User: The target is a DUF4440 domain-containing protein from Acinetobacter.

Target sequence: MEDILIKKLEDERFKSIVERRYEDFAKLVHPEMTYTHTSGITDSKQSYLDKLFDGFYDYKWIEHPISKIQIIGDIALVFGEMHCEVLAGNIQKILKNKSLAIWRKENNEWLFYAYQPTPLP

Starting binder: NELDVDALTDEELAAILNYDPDLGAFYREQLAAGLSEEEAKKAAKEMAKKAPPNYQKFLERKRRQQ

Advisor: All structures and outcomes here come from computation, and none from experiment.

User: How do D22Y, P52S, N54I and R61Y together affect recognition? On the target, binder D22 pairs with K93, P52 touches G89 and N90, N54 touches F56, and R61 pairs with D50 and D54.

Advisor: Predicted recognition suffers greatly, so the starting binder remains the incumbent, the best design so far. No reliable pose emerges. Losing the salt bridges may matter, but no single change can be blamed.

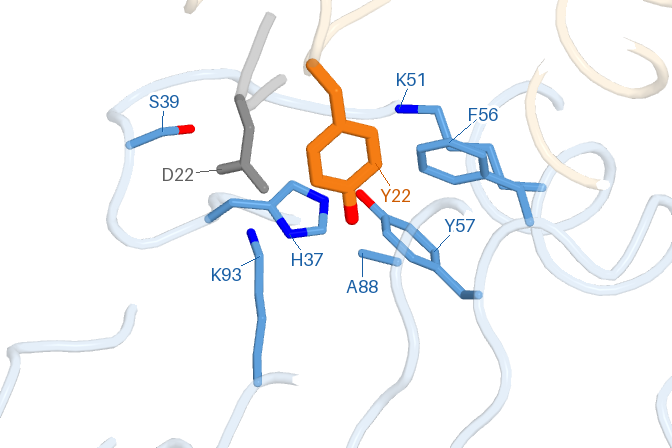
D22Y, overlaid on the earlier pose, with the old side chain gray, the new one orange, and target residues including S39, F56 and K93 blue. These views use one predicted model apiece and draw its polar contacts as dashes; only those that persist from model to model count as bonds in the text.

User: Say what D20S, D22S, A25Y and R61H do to the interaction. D20 rests on target F56, A25 grazes target S39, and D22 and R61 make those salt bridges.

Advisor: They loosen the modelled interaction greatly, leaving no dependable pose. The same salt-bridging residues are removed, though their share of the damage is unclear.

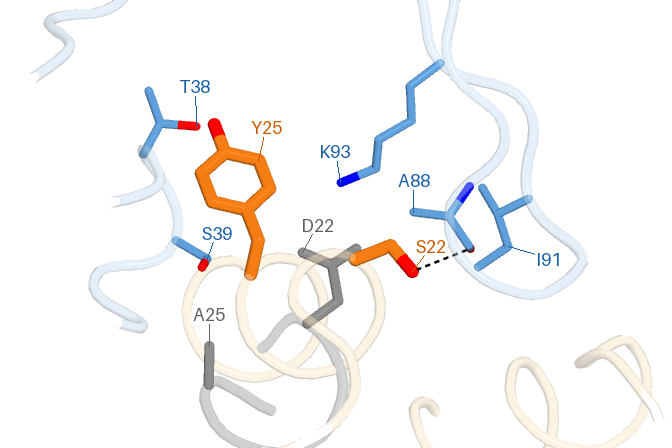
D22S and A25Y near target S39, I91 and K93.

User: Explain how R61K alone changes binding. The arginine lies against target D50 and bridges to both it and D54.

Advisor: It erodes predicted binding, and the binder's placement becomes uncertain. Lysine keeps the charge, so arginine's broad guanidinium group may be needed to span both carboxylates.

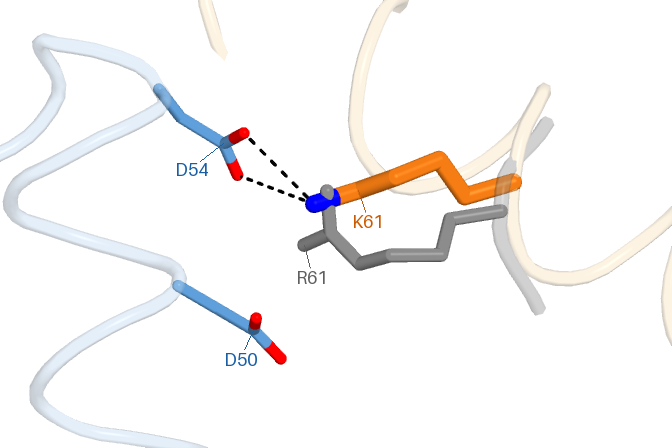
R61K beside target D50 and D54.

User: What is the effect on recognition of N54D, in a binder loop touching target F56?

Advisor: Predicted recognition looks essentially the same, and the incumbent stays. The aspartate only brushes target N90, suggesting that the asparagine's contact with F56 contributes little.

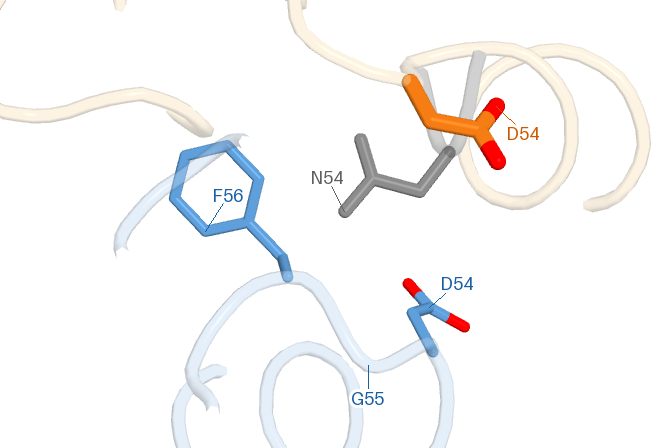
Binder N54D near target D54, G55 and F56.

User: What does D22L do to the interaction? This helix 2 aspartate pairs with target K93.

Advisor: It loosens the predicted interaction, and no convincing pose is found. Leucine branches much like aspartate but is uncharged, which points to the salt bridge as important.

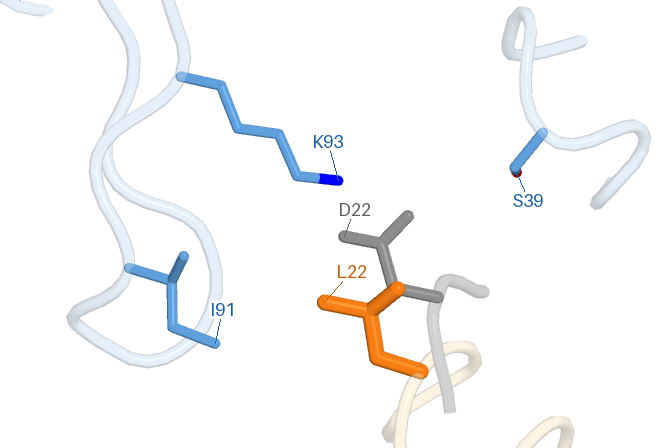
D22L near target S39, I91 and K93.

User: How does D22E, at that same partner of target K93, change binding?

Advisor: It erodes computed binding, with no trustworthy pose. Charge alone seems insufficient: glutamate's extra methylene may put the carboxylate out of position.

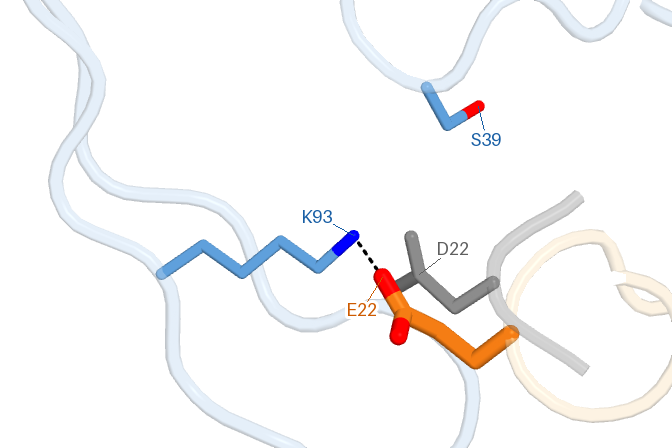
D22E beside target S39 and K93.

User: Help me understand how P21Q affects recognition. The proline, in helix 2, sits against target strand residues H37 and I41.

Advisor: Recognition looks much the same in the prediction, so the change is not kept. Glutamine still touches I41 and hydrogen-bonds to target S39, while binder R28 loses its contacts with both. Gain and loss may cancel.

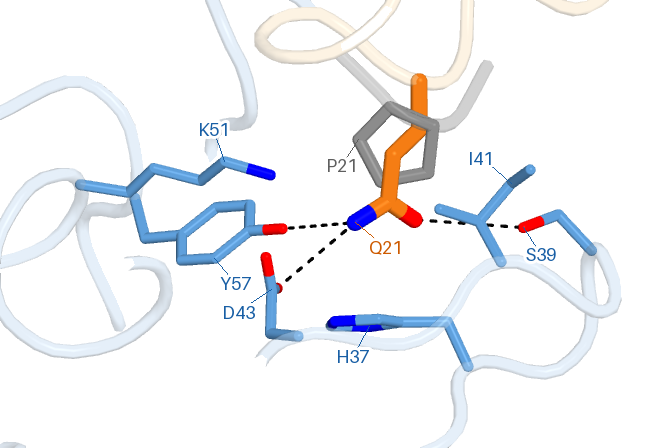
P21Q among target H37, S39, I41 and K51.

User: Say what F58S does to the interaction. This helix 4 phenylalanine only skims target D54.

Advisor: The modelled interaction loosens, and the pose is unresolved. So faint a contact does not explain this; the ring may support the binder's own fold.

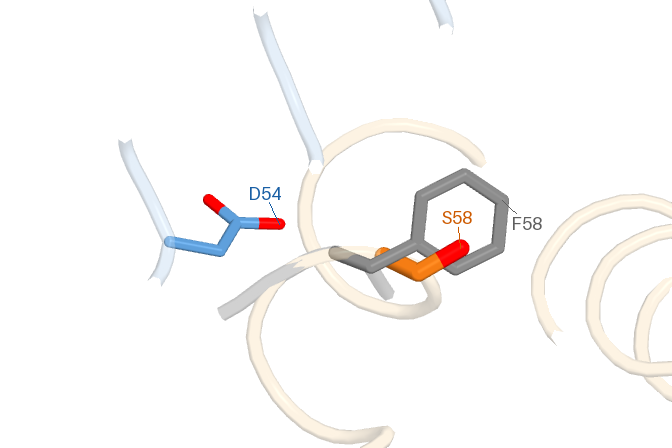
F58S near target D54.

User: Briefly, how does A48L change binding? This helix 3 alanine has no consistent contact with the target.

Advisor: It boosts predicted binding, and this variant becomes the incumbent. Leucine makes no lasting contact either, but the following binder loop does: P53 meets target I91, Y55 meets target F56, and N54 forms a backbone-to-backbone hydrogen bond with target G89. The larger side chain probably helps position that loop.

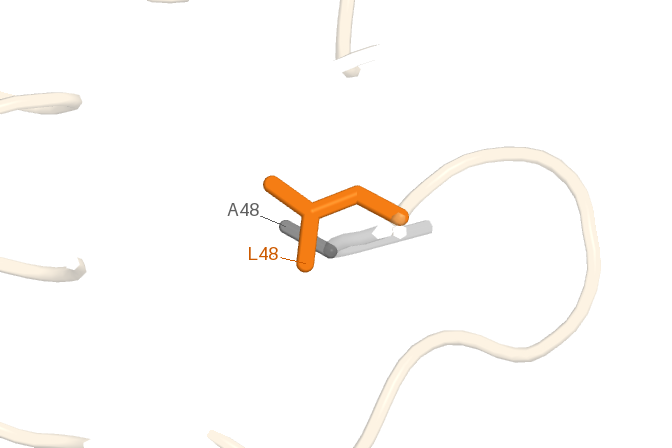
A48L, with no target residue near enough to draw.

User: How does Y55H affect recognition, with the tyrosine now against target F56?

Advisor: Predicted recognition suffers. Histidine scarcely reaches F56, which binder P21 and N54 now touch, while P21, R28 and P53 lose packing against target H37, I41 and G89, respectively. A smaller, more polar ring seems to seat the binder less well.

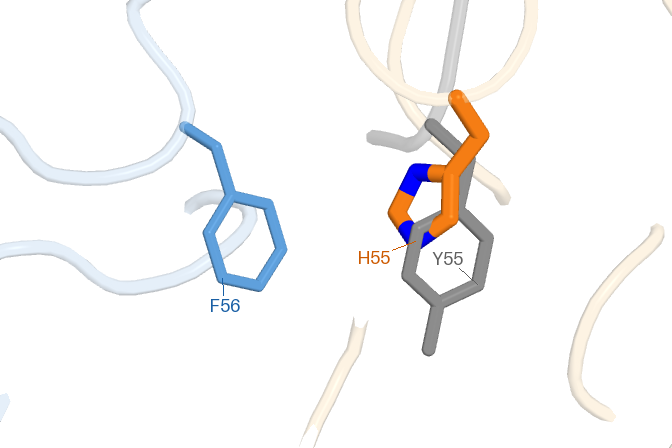
Y55H beside target F56.

User: What does Y19F do to the interaction? This helix 1 tyrosine lies against target K51 and F56, and hydrogen-bonds to target D54 and, through its backbone, to K51.

Advisor: It loosens the computed interaction sharply, leaving no reliable pose. Only the hydroxyl is removed, so its bond to target D54 is probably a key anchor.

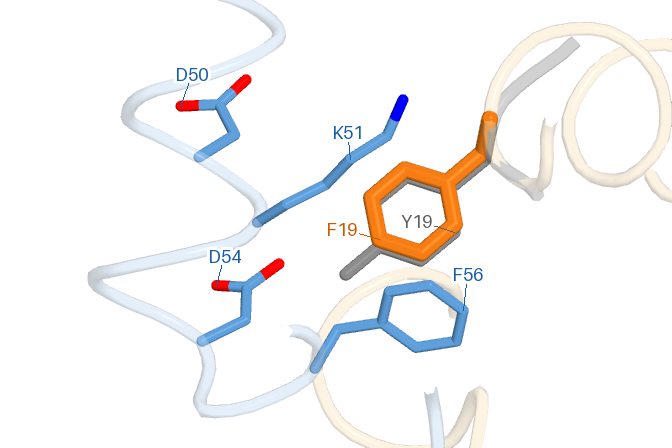
Y19F among target D50, K51, D54 and F56.

User: Explain how A25G changes binding. The alanine, in helix 2, grazes target S39.

Advisor: It boosts predicted binding greatly and joins A48L in the incumbent. Glycine only brushes target S39 and I41, but binder P21 gains a backbone hydrogen bond to S39 and packing against target K51. Removing the methyl may let the helix settle closer, outweighing glycine's usual cost to helix stability.

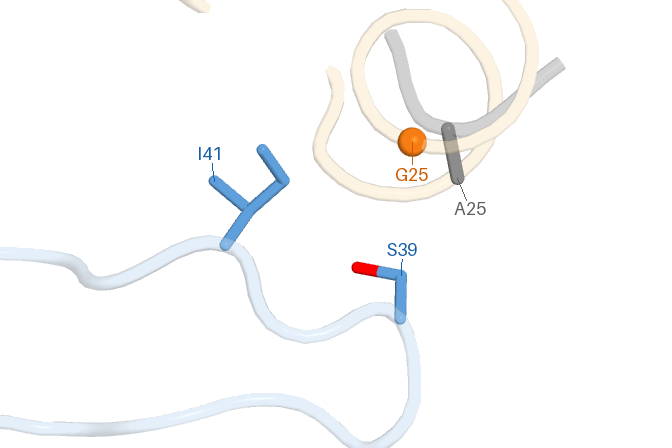
A25G near target S39 and I41.

User: What happens to recognition with F58R, where the ring lightly touches target D54?

Advisor: Modelled recognition suffers badly, with no credible pose despite the acidic target residues nearby. Since serine also does poorly, this position probably needs hydrophobic bulk to hold the binder's shape.

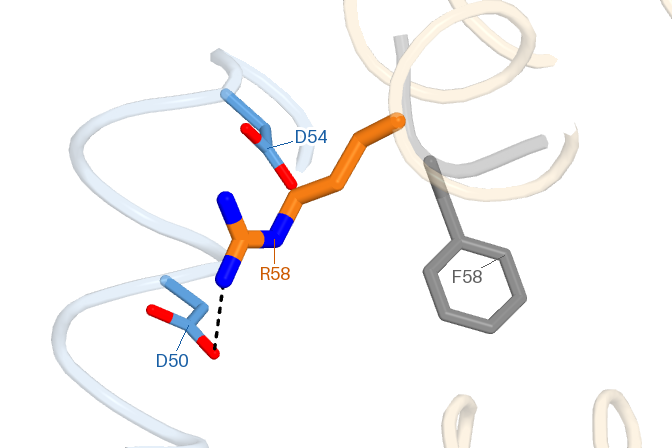
F58R near target D50 and D54.

User: Say what Y19E does to the interaction, given the tyrosine's contacts with target K51, D54 and F56.

Advisor: The predicted interaction is far looser, and the pose is in doubt. Glutamate could in principle pair with K51, but it gives up the ring and probably repels target D54.

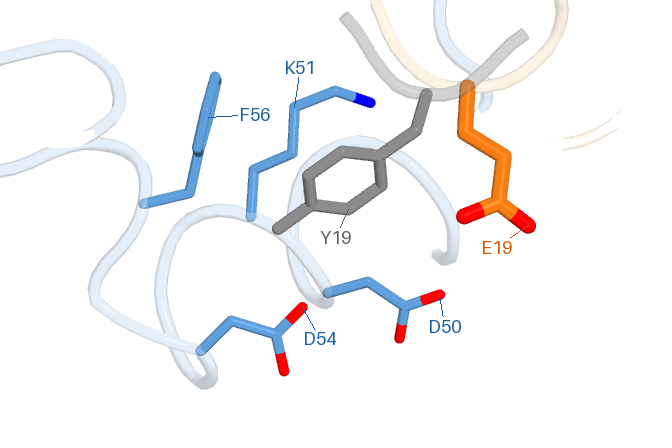
Y19E, overlaid on the earlier pose, with target D50, K51, D54 and F56.

User: How does Y55F change binding? This loop tyrosine leans on target F56.

Advisor: It erodes expected binding. Phenylalanine still lies against F56, so the contacts do not explain the loss. Taken with the histidine variant, it suggests that both ring size and hydroxyl matter.

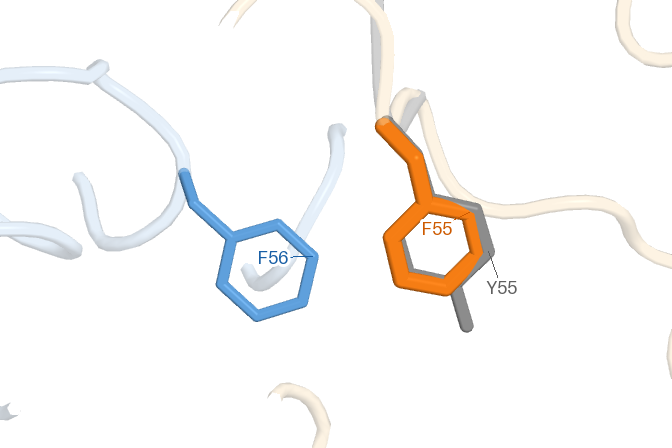
Y55F beside target F56.

User: I wonder how D20I affects recognition. This loop aspartate also rests on target F56.

Advisor: Predicted recognition suffers greatly. Isoleucine keeps that contact and binder N54 gains it, but P21, R28 and P53 lose packing against target K51, I41 and G89, respectively. Aspartate may cap the start of helix 2, which isoleucine cannot do.

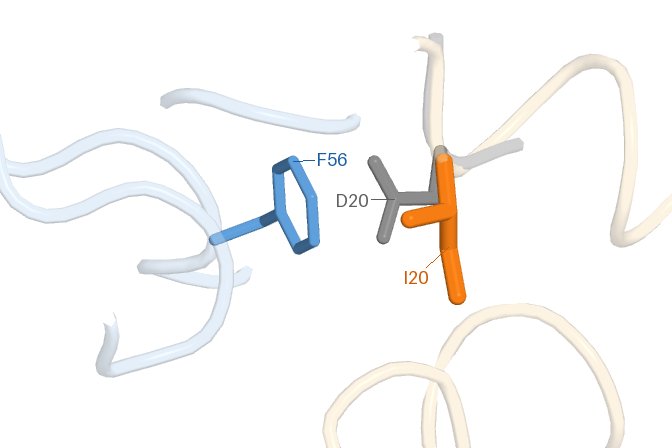
D20I beside target F56.

User: What does R61N do to the interaction, given the arginine's salt bridges to target D50 and D54?

Advisor: It loosens the modelled interaction. Asparagine hydrogen-bonds to D54 but loses D50, and is probably too short, as well as uncharged, to serve this acidic pair.

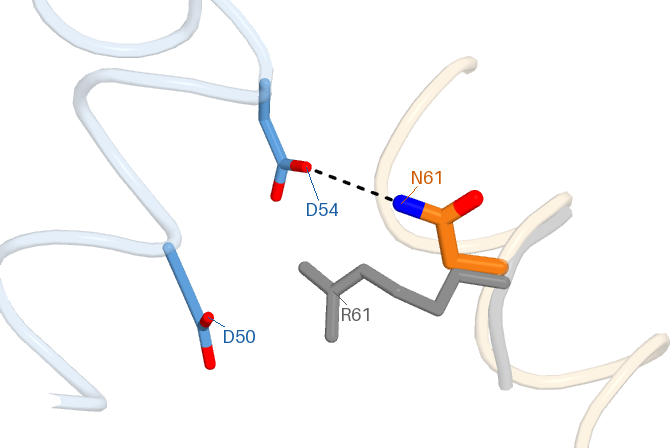
R61N beside target D50 and D54.

User: Explain how A15L, N18A, R28Q and E29Q together change binding. R28 rests against target I41; the others have no persistent target contact.

Advisor: They boost predicted binding, and all four enter the incumbent. Q28 only skims I41 and the others still make no stable contact, so the interface offers no clear explanation. Helix stability or internal packing may improve, but no single change can take the credit.

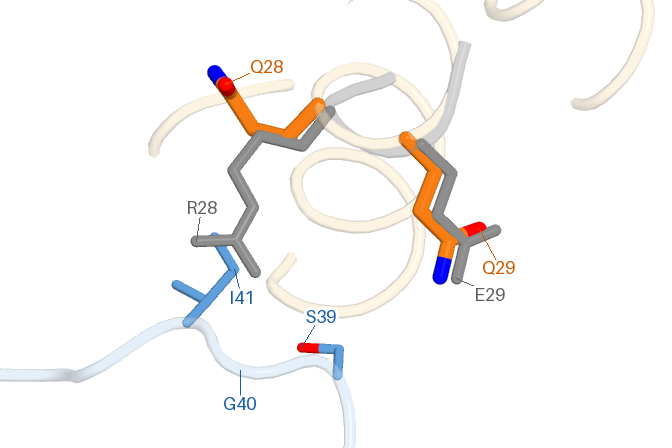
R28Q and E29Q near target S39, G40 and I41.

User: How does K57R affect recognition? In the incumbent, this helix 4 lysine just brushes target D54.

Advisor: Computed recognition is essentially unchanged, so the lysine stays. Arginine lies more fully against D54, but apparently adds little where binder Y19 and R61 already engage it.

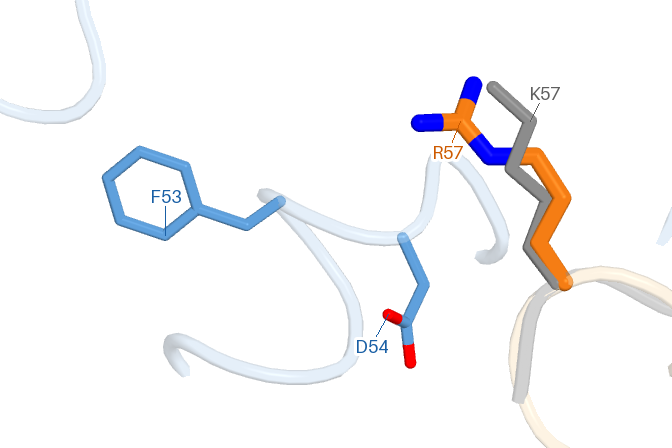
K57R near target F53 and D54.

User: Which design is best overall?

Advisor: It is the incumbent carrying A15L, N18A, A25G, R28Q, E29Q and A48L. Its predicted binding is far better than the starting binder's, and its interface is modelled with confidence.

Final binder: NELDVDALTDEELALILAYDPDLGGFYQQQLAAGLSEEEAKKAAKEMLKKAPPNYQKFLERKRRQQ

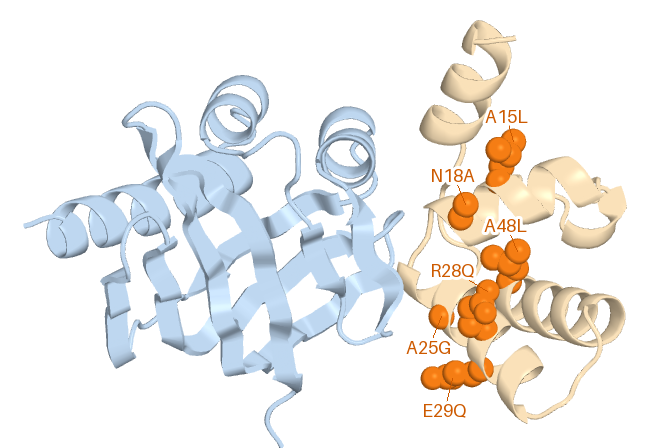
The final complex, with the target pale blue, the binder pale orange, and side chains that differ from the start as orange spheres.

User: What does this target want from a binder?

Advisor: The predictions favor closely fitted polar contacts around a packing site on target F56. Binder position 19 calls for tyrosine, with its ring against target K51 and F56 and its hydroxyl bonded to target D54. Position 61 calls for arginine to bridge target D50 and D54, and position 22 for aspartate to pair with target K93. Binder D20 and Y55 also lie against F56, and both do better than the replacements tried.

Binder P21 covers target H37, I41 and K51 and bonds to S39, although glutamine is tolerated there in the starting design. Binder P53 meets target G89 and I91, and the N54 backbone bonds to G89. The predictions also favor glycine at binder position 25 and leucine at 48, which seem to help other residues reach the target, and phenylalanine at 58, probably for the fold.

They argue against polar replacements at binder position 58, isoleucine at 20, and assuming that a similar side chain will do: Y19F, D22E, Y55F and R61K all look conservative, yet all weaken predicted binding.